Interviewer: The target is the PpiC domain of the chaperone SurA from Ralstonia nicotianae: VQEYNVAQILVPVAEDASAEQKAAARGKAESLLKQVQGGADFAKLARDSSGAPEAAQGGELGLRPIGRLPAQFANAVVDLKPGQVVDQVIESPAGFHVLKLVD

The starting nanobody, numbered sequentially along its chain, is: QVQLQESGGGLVQPGGSLRLSCAASGSTDFIDAMGWYRQPPGKQREWVATILYSGTIDYADSVKGRFAISRDNAKNTVYLQMNDLKPEDTAVYYCNAYTLMGRSWGQGTQVTVSS

Here is the predicted structure of the unmutated complex.
């Protein structure tokens, strides 16, 4: 079974967030994506900016089989090489995600 | 969605021990972390402990060395072993699950530390 170590930076959005709050969170996530694409250290940005529980671990989710990843994450990372960042922000009920395939 | 059911709360004397349990059910495939928070009487809810999918564990300073979080993956259950309990540990304890798709809370279980 193929396992993936995906890292994330999550800009969280409350379930009852307004459209304005969601737009602001998307903008922040887009800014973070641009920074990583420009060479910024993903793990440092995760430690500094992610609202996810693994922020202190550089955003790393840990090795898991693809069935333990939501389809949106799985589809975005399966064709990447280690070290590559997904080229778009991913929206979920939790908020907006910047994703990287670590391994 | 993930449903969380806490158990194990109760009344205990200072210095005593309790073990809390939190069973997760429903859409558990995407759980990223589980943990415990507590809300003391008249105060804001505060973080206690977290265990990540990876197995990494962290604790609030106020409970380090006294509380231990663990999990049983076969049962989708996390535990909080609380030792050397003090009156300031009195609170409603809430289980929390972070999934990659959102966050879920349990209903809470009361822990009272009193003579």
């Amino acid at each position: 079974v193929q396992e993936y170590n995906v890292a994330q930076i999550l800009v969280p959005v409350a379930e009852d967030a307004s459209a304005e709050q969601k737009a602001a969170a998307r903008g922040k996530a887009e800014s973070l994506l641009k920074q990583v694409q420009g060479g910024a250290d993903f793990a440092k940005l995760a430690r500094d900016s992610s609202g996810a529980p693994e922020a202190a671990q550089g955003g790393e989710l840990g090795l898991r089989p693809i069935g333990r990843l939501p389809a949106q994450f799985a589809n975005a990372v399966v064709d990447l090489k280690p070290g590559q960042v997904v080229d778009q922000v991913i929206e979920s009920p939790a908020g907006f995600h910047v994703l990287k395939l670590v391994d | 969605q993930v449903q969380l059911q806490e158990s194990g709360g109760g009344l205990v004397q200072p210095g005593g021990s309790l073990r809390l349990s939190c069973a997760a059910s429903g859409s558990t495939d995407f759980i990223d972390a589980m943990g415990w928070y507590r809300q003391p009487p008249g105060k804001q809810r505060e973080w206690v402990a977290t265990i990540l999918y990876s197995g990494t564990i962290d604790y609030a300073d106020s409970v380090k060395g006294r509380f231990a979080i663990s999990r049983d993956n076969a049962k989708n259950t996390v535990y909080l072993q609380m030792n050397d309990l003090k009156p300031e540990d009195t609170a409603v304890y809430y289980c929390n699950a972070y999934t990659l798709m959102g966050r879920s809370w349990g209903q809470g279980t009361q822990v009272t530390v009193s003579s």

Designer: Every structure and binding outcome here is a prediction from a modeled interface, not a measurement.

Interviewer: Suppose the first trial mutates the binder's alanine 33 to lysine and tyrosine 53 to proline. What happens to binding?

Designer: Predicted binding drops sharply. Ala33 rests on target Pro53 and Tyr53 on target Arg64, but the variant has no reliable pose. Lysine may crowd a small site, and proline loses the aromatic face. The starting design remains the template.

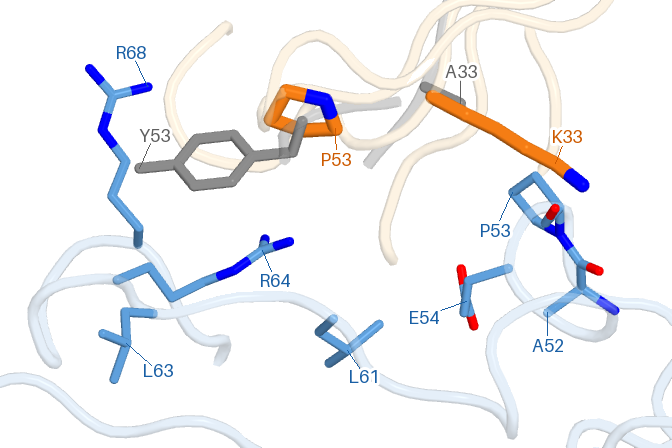
Alanine 33 to lysine and tyrosine 53 to proline, overlaid on the earlier pose near target Pro53 and Arg64, with old side chains gray, new ones orange and target residues blue. Here and below, any dashes link polar atoms that lie close in one sampled model; some don't hold up in repeat predictions, and the text doesn't count them.

Interviewer: Are leucine 100 to glycine and methionine 101 to isoleucine likely to reinforce the interaction?

Designer: No, it is likely much undermined. Leu100 in CDR3 lies against target Leu61, Pro70 and Phe73, whereas glycine only grazes the surface. Ile101 gains a backbone hydrogen bond with target Ala94, but that probably cannot replace the lost hydrophobic packing.

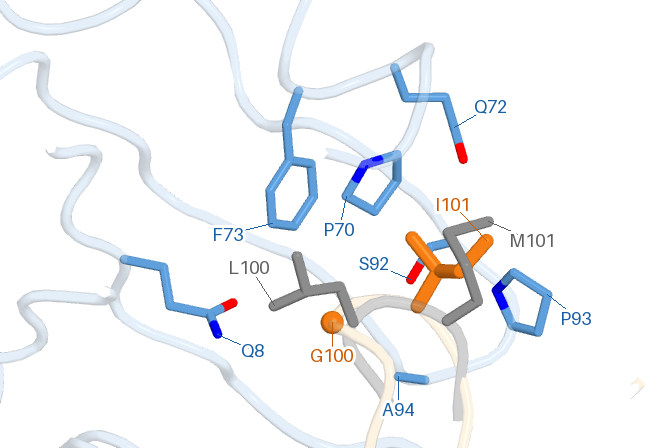
Leucine 100 to glycine and methionine 101 to isoleucine, near target Pro70, Phe73 and Ala94.

Interviewer: Would threonine 28 to valine with tyrosine 53 to arginine make a stronger or weaker binder?

Designer: Much weaker, by prediction, with no dependable pose. Thr28 only brushes target Arg68. I suspect Arg53 more, since it puts a positive charge where a ring lay against target Arg64.

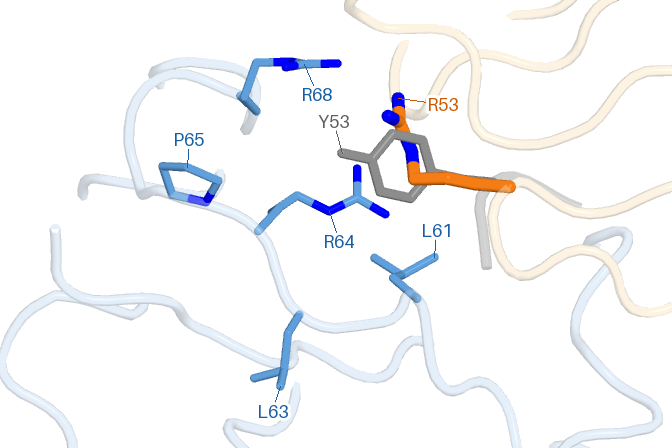
Tyrosine 53 to arginine, near target Arg64 and Arg68.

Interviewer: What happens with aspartate 29 to tyrosine, leucine 52 to tyrosine and tyrosine 53 to glutamate?

Designer: Predicted binding falls steeply. In the template, Asp29 skims target Gly67 and Arg68, while Leu52 in CDR2 fits against target Pro53, Glu54 and Gln57. Glu53 could in principle pair with target Arg64, but no convincing pose emerges, so the cause is unclear.

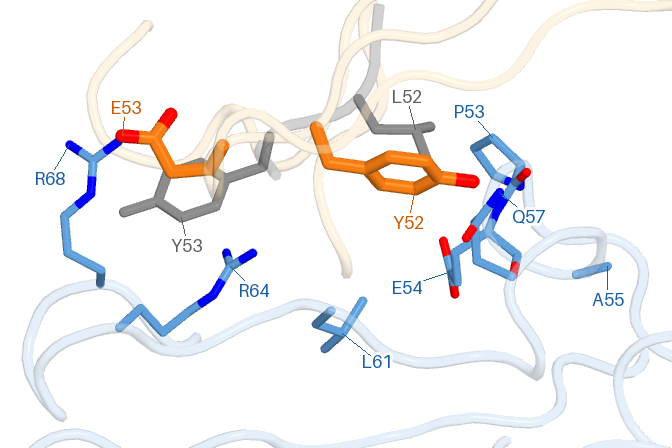
Leucine 52 to tyrosine and tyrosine 53 to glutamate, near target Pro53, Glu54 and Arg64.

Interviewer: Is the interaction reinforced by leucine 52 to isoleucine and tyrosine 53 to serine?

Designer: No, likely badly undermined, and the pose is uncertain. Isoleucine stays hydrophobic but branches closer to the backbone, and serine is too short to cover target Arg64 as tyrosine does. Either could loosen CDR2.

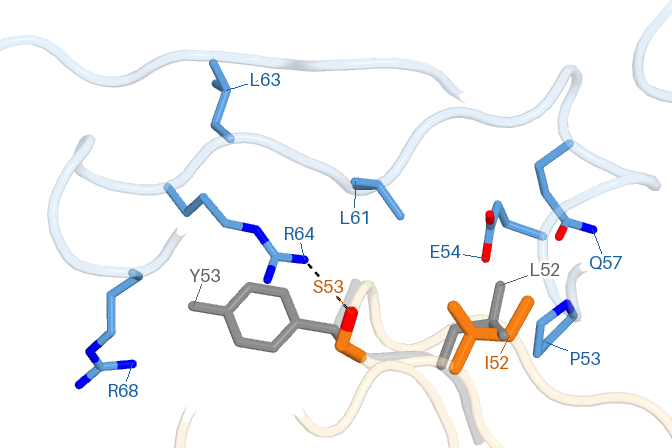
Leucine 52 to isoleucine and tyrosine 53 to serine, near target Pro53, Gln57 and Arg64.

Interviewer: Stronger or weaker with aspartate 29 to tyrosine, leucine 52 to tyrosine and tyrosine 98 to arginine?

Designer: Far weaker is the prediction, without a trustworthy pose. The binder's Leu52 and Tyr98 both lean on target Pro53. A bulkier ring and a charged chain may suit that small nonpolar surface poorly.

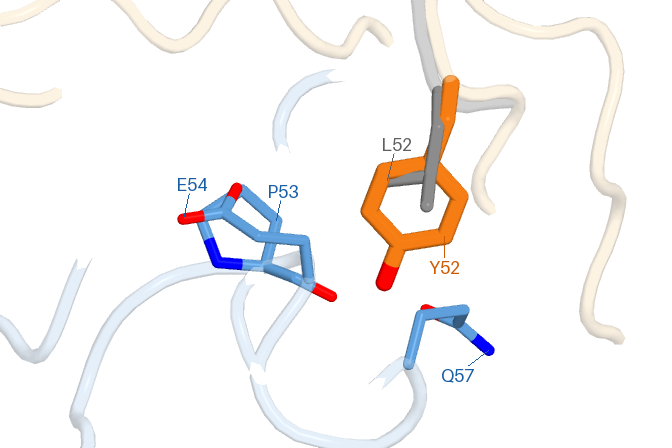
Leucine 52 to tyrosine, overlaid on the earlier pose near target Pro53, Glu54 and Gln57.

Interviewer: What do aspartate 32 to asparagine and leucine 52 to proline do to binding?

Designer: It is predicted to decrease greatly. Asp32 in CDR1 forms a salt bridge with target Arg64 but sits near the like charge of target Glu54. Asparagine would remove both effects, and proline may distort CDR2. Lacking a credible pose, I cannot separate them.

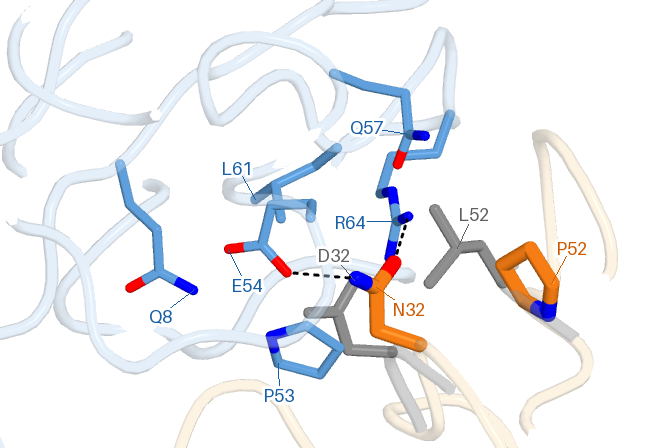
Aspartate 32 to asparagine and leucine 52 to proline, near target Glu54, Gln57 and Arg64.

Interviewer: Would aspartate 32 to lysine and methionine 101 to leucine reinforce the interaction?

Designer: No, it is likely much undermined, with no settled pose. Lysine would replace attraction to target Arg64 with repulsion. Met101 lies on target Pro70, Ser92 and Pro93, and leucine is a milder change in chemistry.

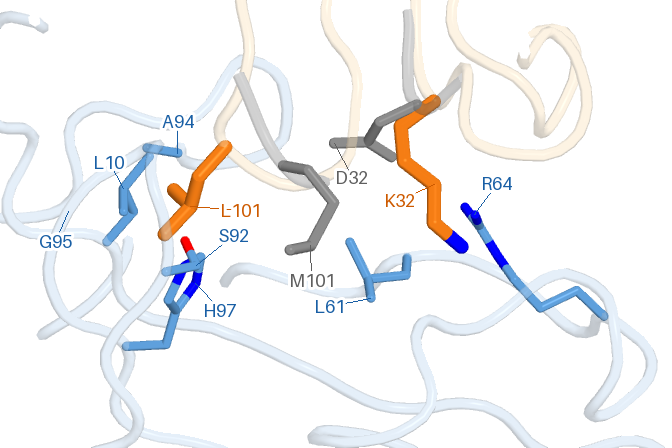
Aspartate 32 to lysine and methionine 101 to leucine, overlaid on the earlier pose near target Arg64, Ser92 and Ala94.

Interviewer: Would you call threonine 28 to isoleucine with phenylalanine 30 to tyrosine stronger or weaker?

Designer: Neither; predicted binding is comparable, so the template stays. Ile28 hardly reaches target Arg68, just like threonine. Tyr30 covers target Arg68, Leu69 and Pro70 as phenylalanine does, so its hydroxyl seems tolerated.

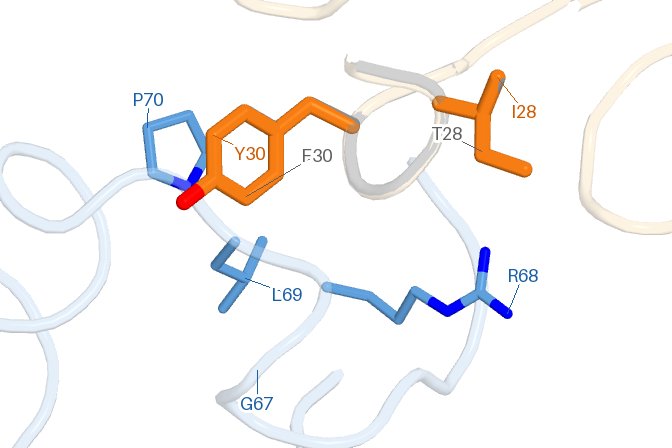
Threonine 28 to isoleucine and phenylalanine 30 to tyrosine, near target Arg68, Leu69 and Pro70.

Interviewer: Suppose we introduce phenylalanine 30 to valine and tyrosine 53 to valine. What happens?

Designer: Predicted binding decreases a great deal, and no pose is secure. Two rings go at once, one from target Arg68 through Pro70 and one from target Arg64. Every replacement of Tyr53 so far accompanies a large loss, though never as a lone mutation.

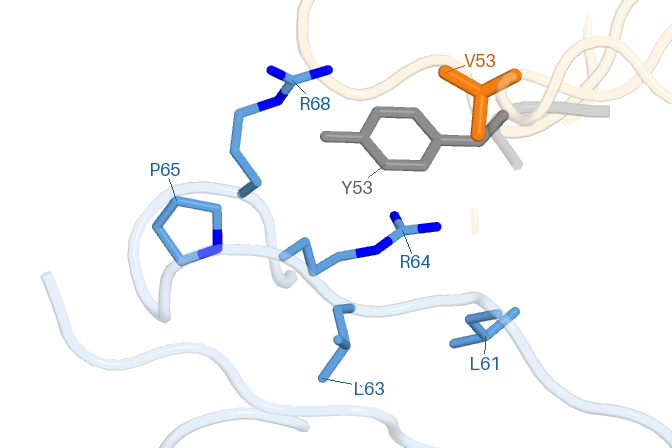
Tyrosine 53 to valine, near target Leu61, Arg64 and Arg68.

Interviewer: Is reinforcement likely from aspartate 29 to tyrosine and tyrosine 98 to asparagine?

Designer: No, a large loss is likely, with the pose unresolved. Asparagine probably cannot cover target Pro53 as Tyr98 does. Tyr29 may also be awkward beside target Gly67 and Arg68, having appeared in two other much weaker variants.

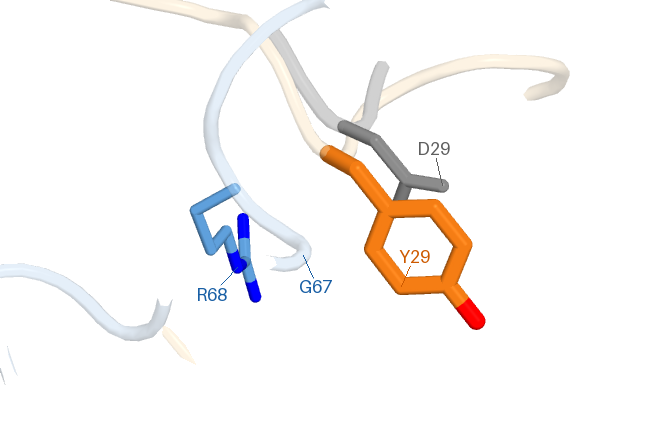
Aspartate 29 to tyrosine, near target Gly67 and Arg68.

Interviewer: Stronger or weaker with phenylalanine 30 to tyrosine and methionine 101 to leucine?

Designer: Stronger, by prediction, and this becomes the template. Tyr30 keeps the same neighbors. Leu101 stays on target Pro70, gives up packing on Ser92 and Pro93, and makes a backbone-to-backbone hydrogen bond with target Ala94. Tyr30 appeared earlier without a gain, which points toward leucine, although neither mutation is tested alone.

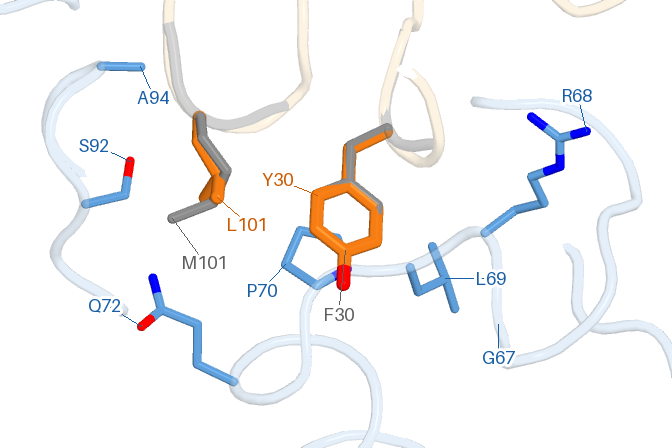
Phenylalanine 30 to tyrosine and methionine 101 to leucine, near target Arg68, Pro70 and Ala94.

Interviewer: What happens to binding with tyrosine 30 to histidine, tyrosine 53 to phenylalanine and leucine 101 to phenylalanine?

Designer: It is predicted to fall markedly. His30 keeps its packing and adds a hydrogen bond to the backbone of target Leu69, and Phe53 still lies on target Arg64. Phe101, however, shifts to target Pro93, losing Pro70 and the Ala94 bond. That is the most visible loss, but the other mutations may contribute.

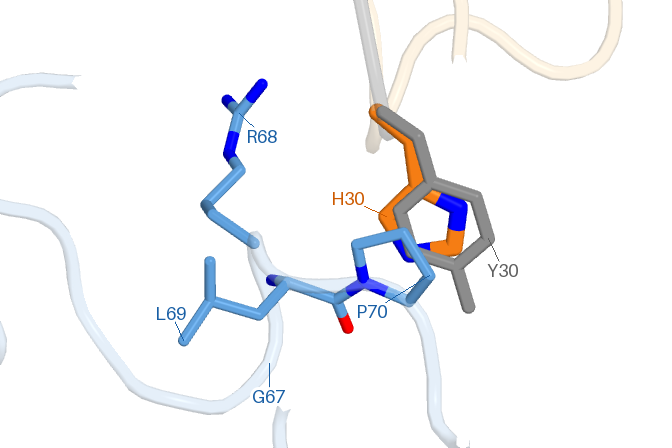
Tyrosine 30 to histidine, near target Arg68, Leu69 and Pro70.

Interviewer: Do tyrosine 30 to threonine, aspartate 32 to glutamine and glycine 102 to alanine reinforce the interaction?

Designer: Yes, likely reinforced, and all three enter the template. Gln32 trades the salt bridge for hydrogen bonds to both target Glu54 and Arg64, and packs against target Leu61. A long neutral amide plausibly suits a site between opposite charges. Thr30 retains the ring's neighbors, while Ala102, like glycine, merely brushes target Ala94.

Elsewhere, the binder's Asp29 backbone hydrogen bonds to target Arg68, Tyr98 bonds to target Gln8, and Leu101 reaches target Phe73. The gain belongs to the mutations as a set.

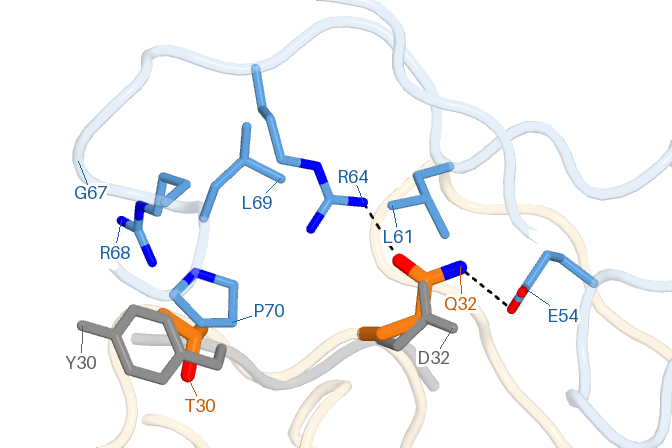
Tyrosine 30 to threonine and aspartate 32 to glutamine, near target Glu54, Arg64 and Pro70.

Interviewer: Would aspartate 29 to asparagine with serine 54 to threonine be stronger or weaker?

Designer: Stronger in the prediction, so both join the template. Position 29 exchanges its backbone bond to target Arg68 for a hydrogen bond to the backbone of target Gly67. Asparagine can donate such a bond, unlike charged aspartate. Thr54 lightly touches target Leu61 and Gly62, where serine had no lasting contact. Either may help.

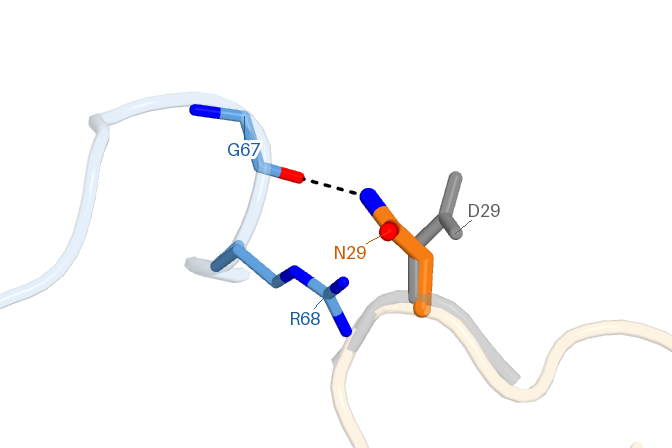
Aspartate 29 to asparagine, near target Gly67 and Arg68.

Interviewer: What happens with glutamine 32 to aspartate and leucine 101 to phenylalanine?

Designer: Predicted binding decreases sharply, and the template stays. Asp32 regains the salt bridge to target Arg64, but also the repulsion from Glu54, and loses its packing on Leu61. Phe101 keeps the bond to target Ala94 and adds packing on Gln72 and Pro93, yet loses the backbone hydrogen bond that Leu101 now makes to target Ser92. Wider contact need not mean a better fit.

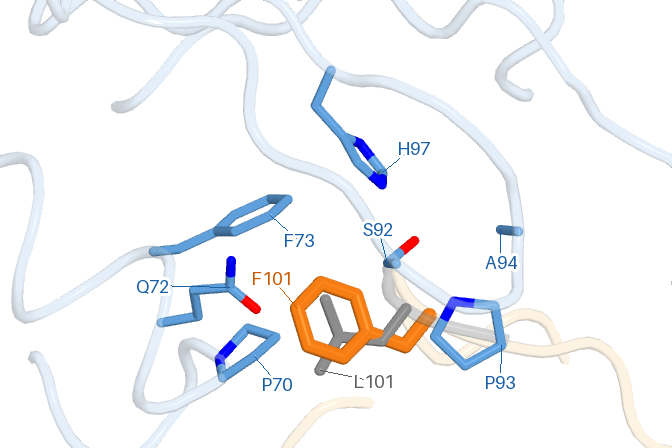
Leucine 101 to phenylalanine, near target Pro70, Phe73, Ser92 and Ala94.

Interviewer: Which design comes out best overall?

Designer: The current template, which has a confidently modeled interface and is predicted to bind far better than the start. It carries Asn29, Thr30, Gln32, Thr54, Leu101 and Ala102: QVQLQESGGGLVQPGGSLRLSCAASGSTNTIQAMGWYRQPPGKQREWVATILYTGTIDYADSVKGRFAISRDNAKNTVYLQMNDLKPEDTAVYYCNAYTLLARSWGQGTQVTVSS

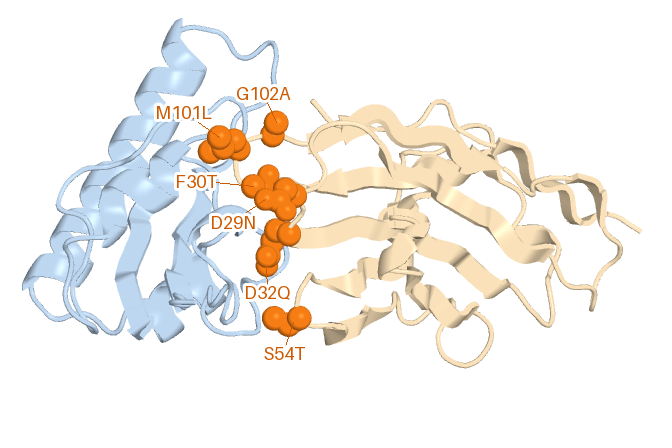
The whole final complex, with the target pale blue, the binder pale orange and side chains that differ from the start as orange spheres.

Interviewer: What does this target want from a binder?

Designer: The predictions favor leucines at binder positions 100 and 101 over the hydrophobic patch around target Pro70 and Phe73, with backbone bonds from 101 to target Ser92 and Ala94. They favor neutral amides in CDR1: glutamine at 32 between target Glu54 and Arg64, and asparagine at 29 beside target Gly67. Position 30 packs on target Arg68 through Pro70 and needs no ring, since threonine serves.

They also favor keeping the binder's Ala33, Leu52 and Tyr98 around target Pro53, and Tyr53 on target Arg64. Avoid replacing those four, and be wary of tyrosine at 29, charge at 32, glycine at 100 and phenylalanine at 101. Because every trial combines mutations, each of these preferences is an inference.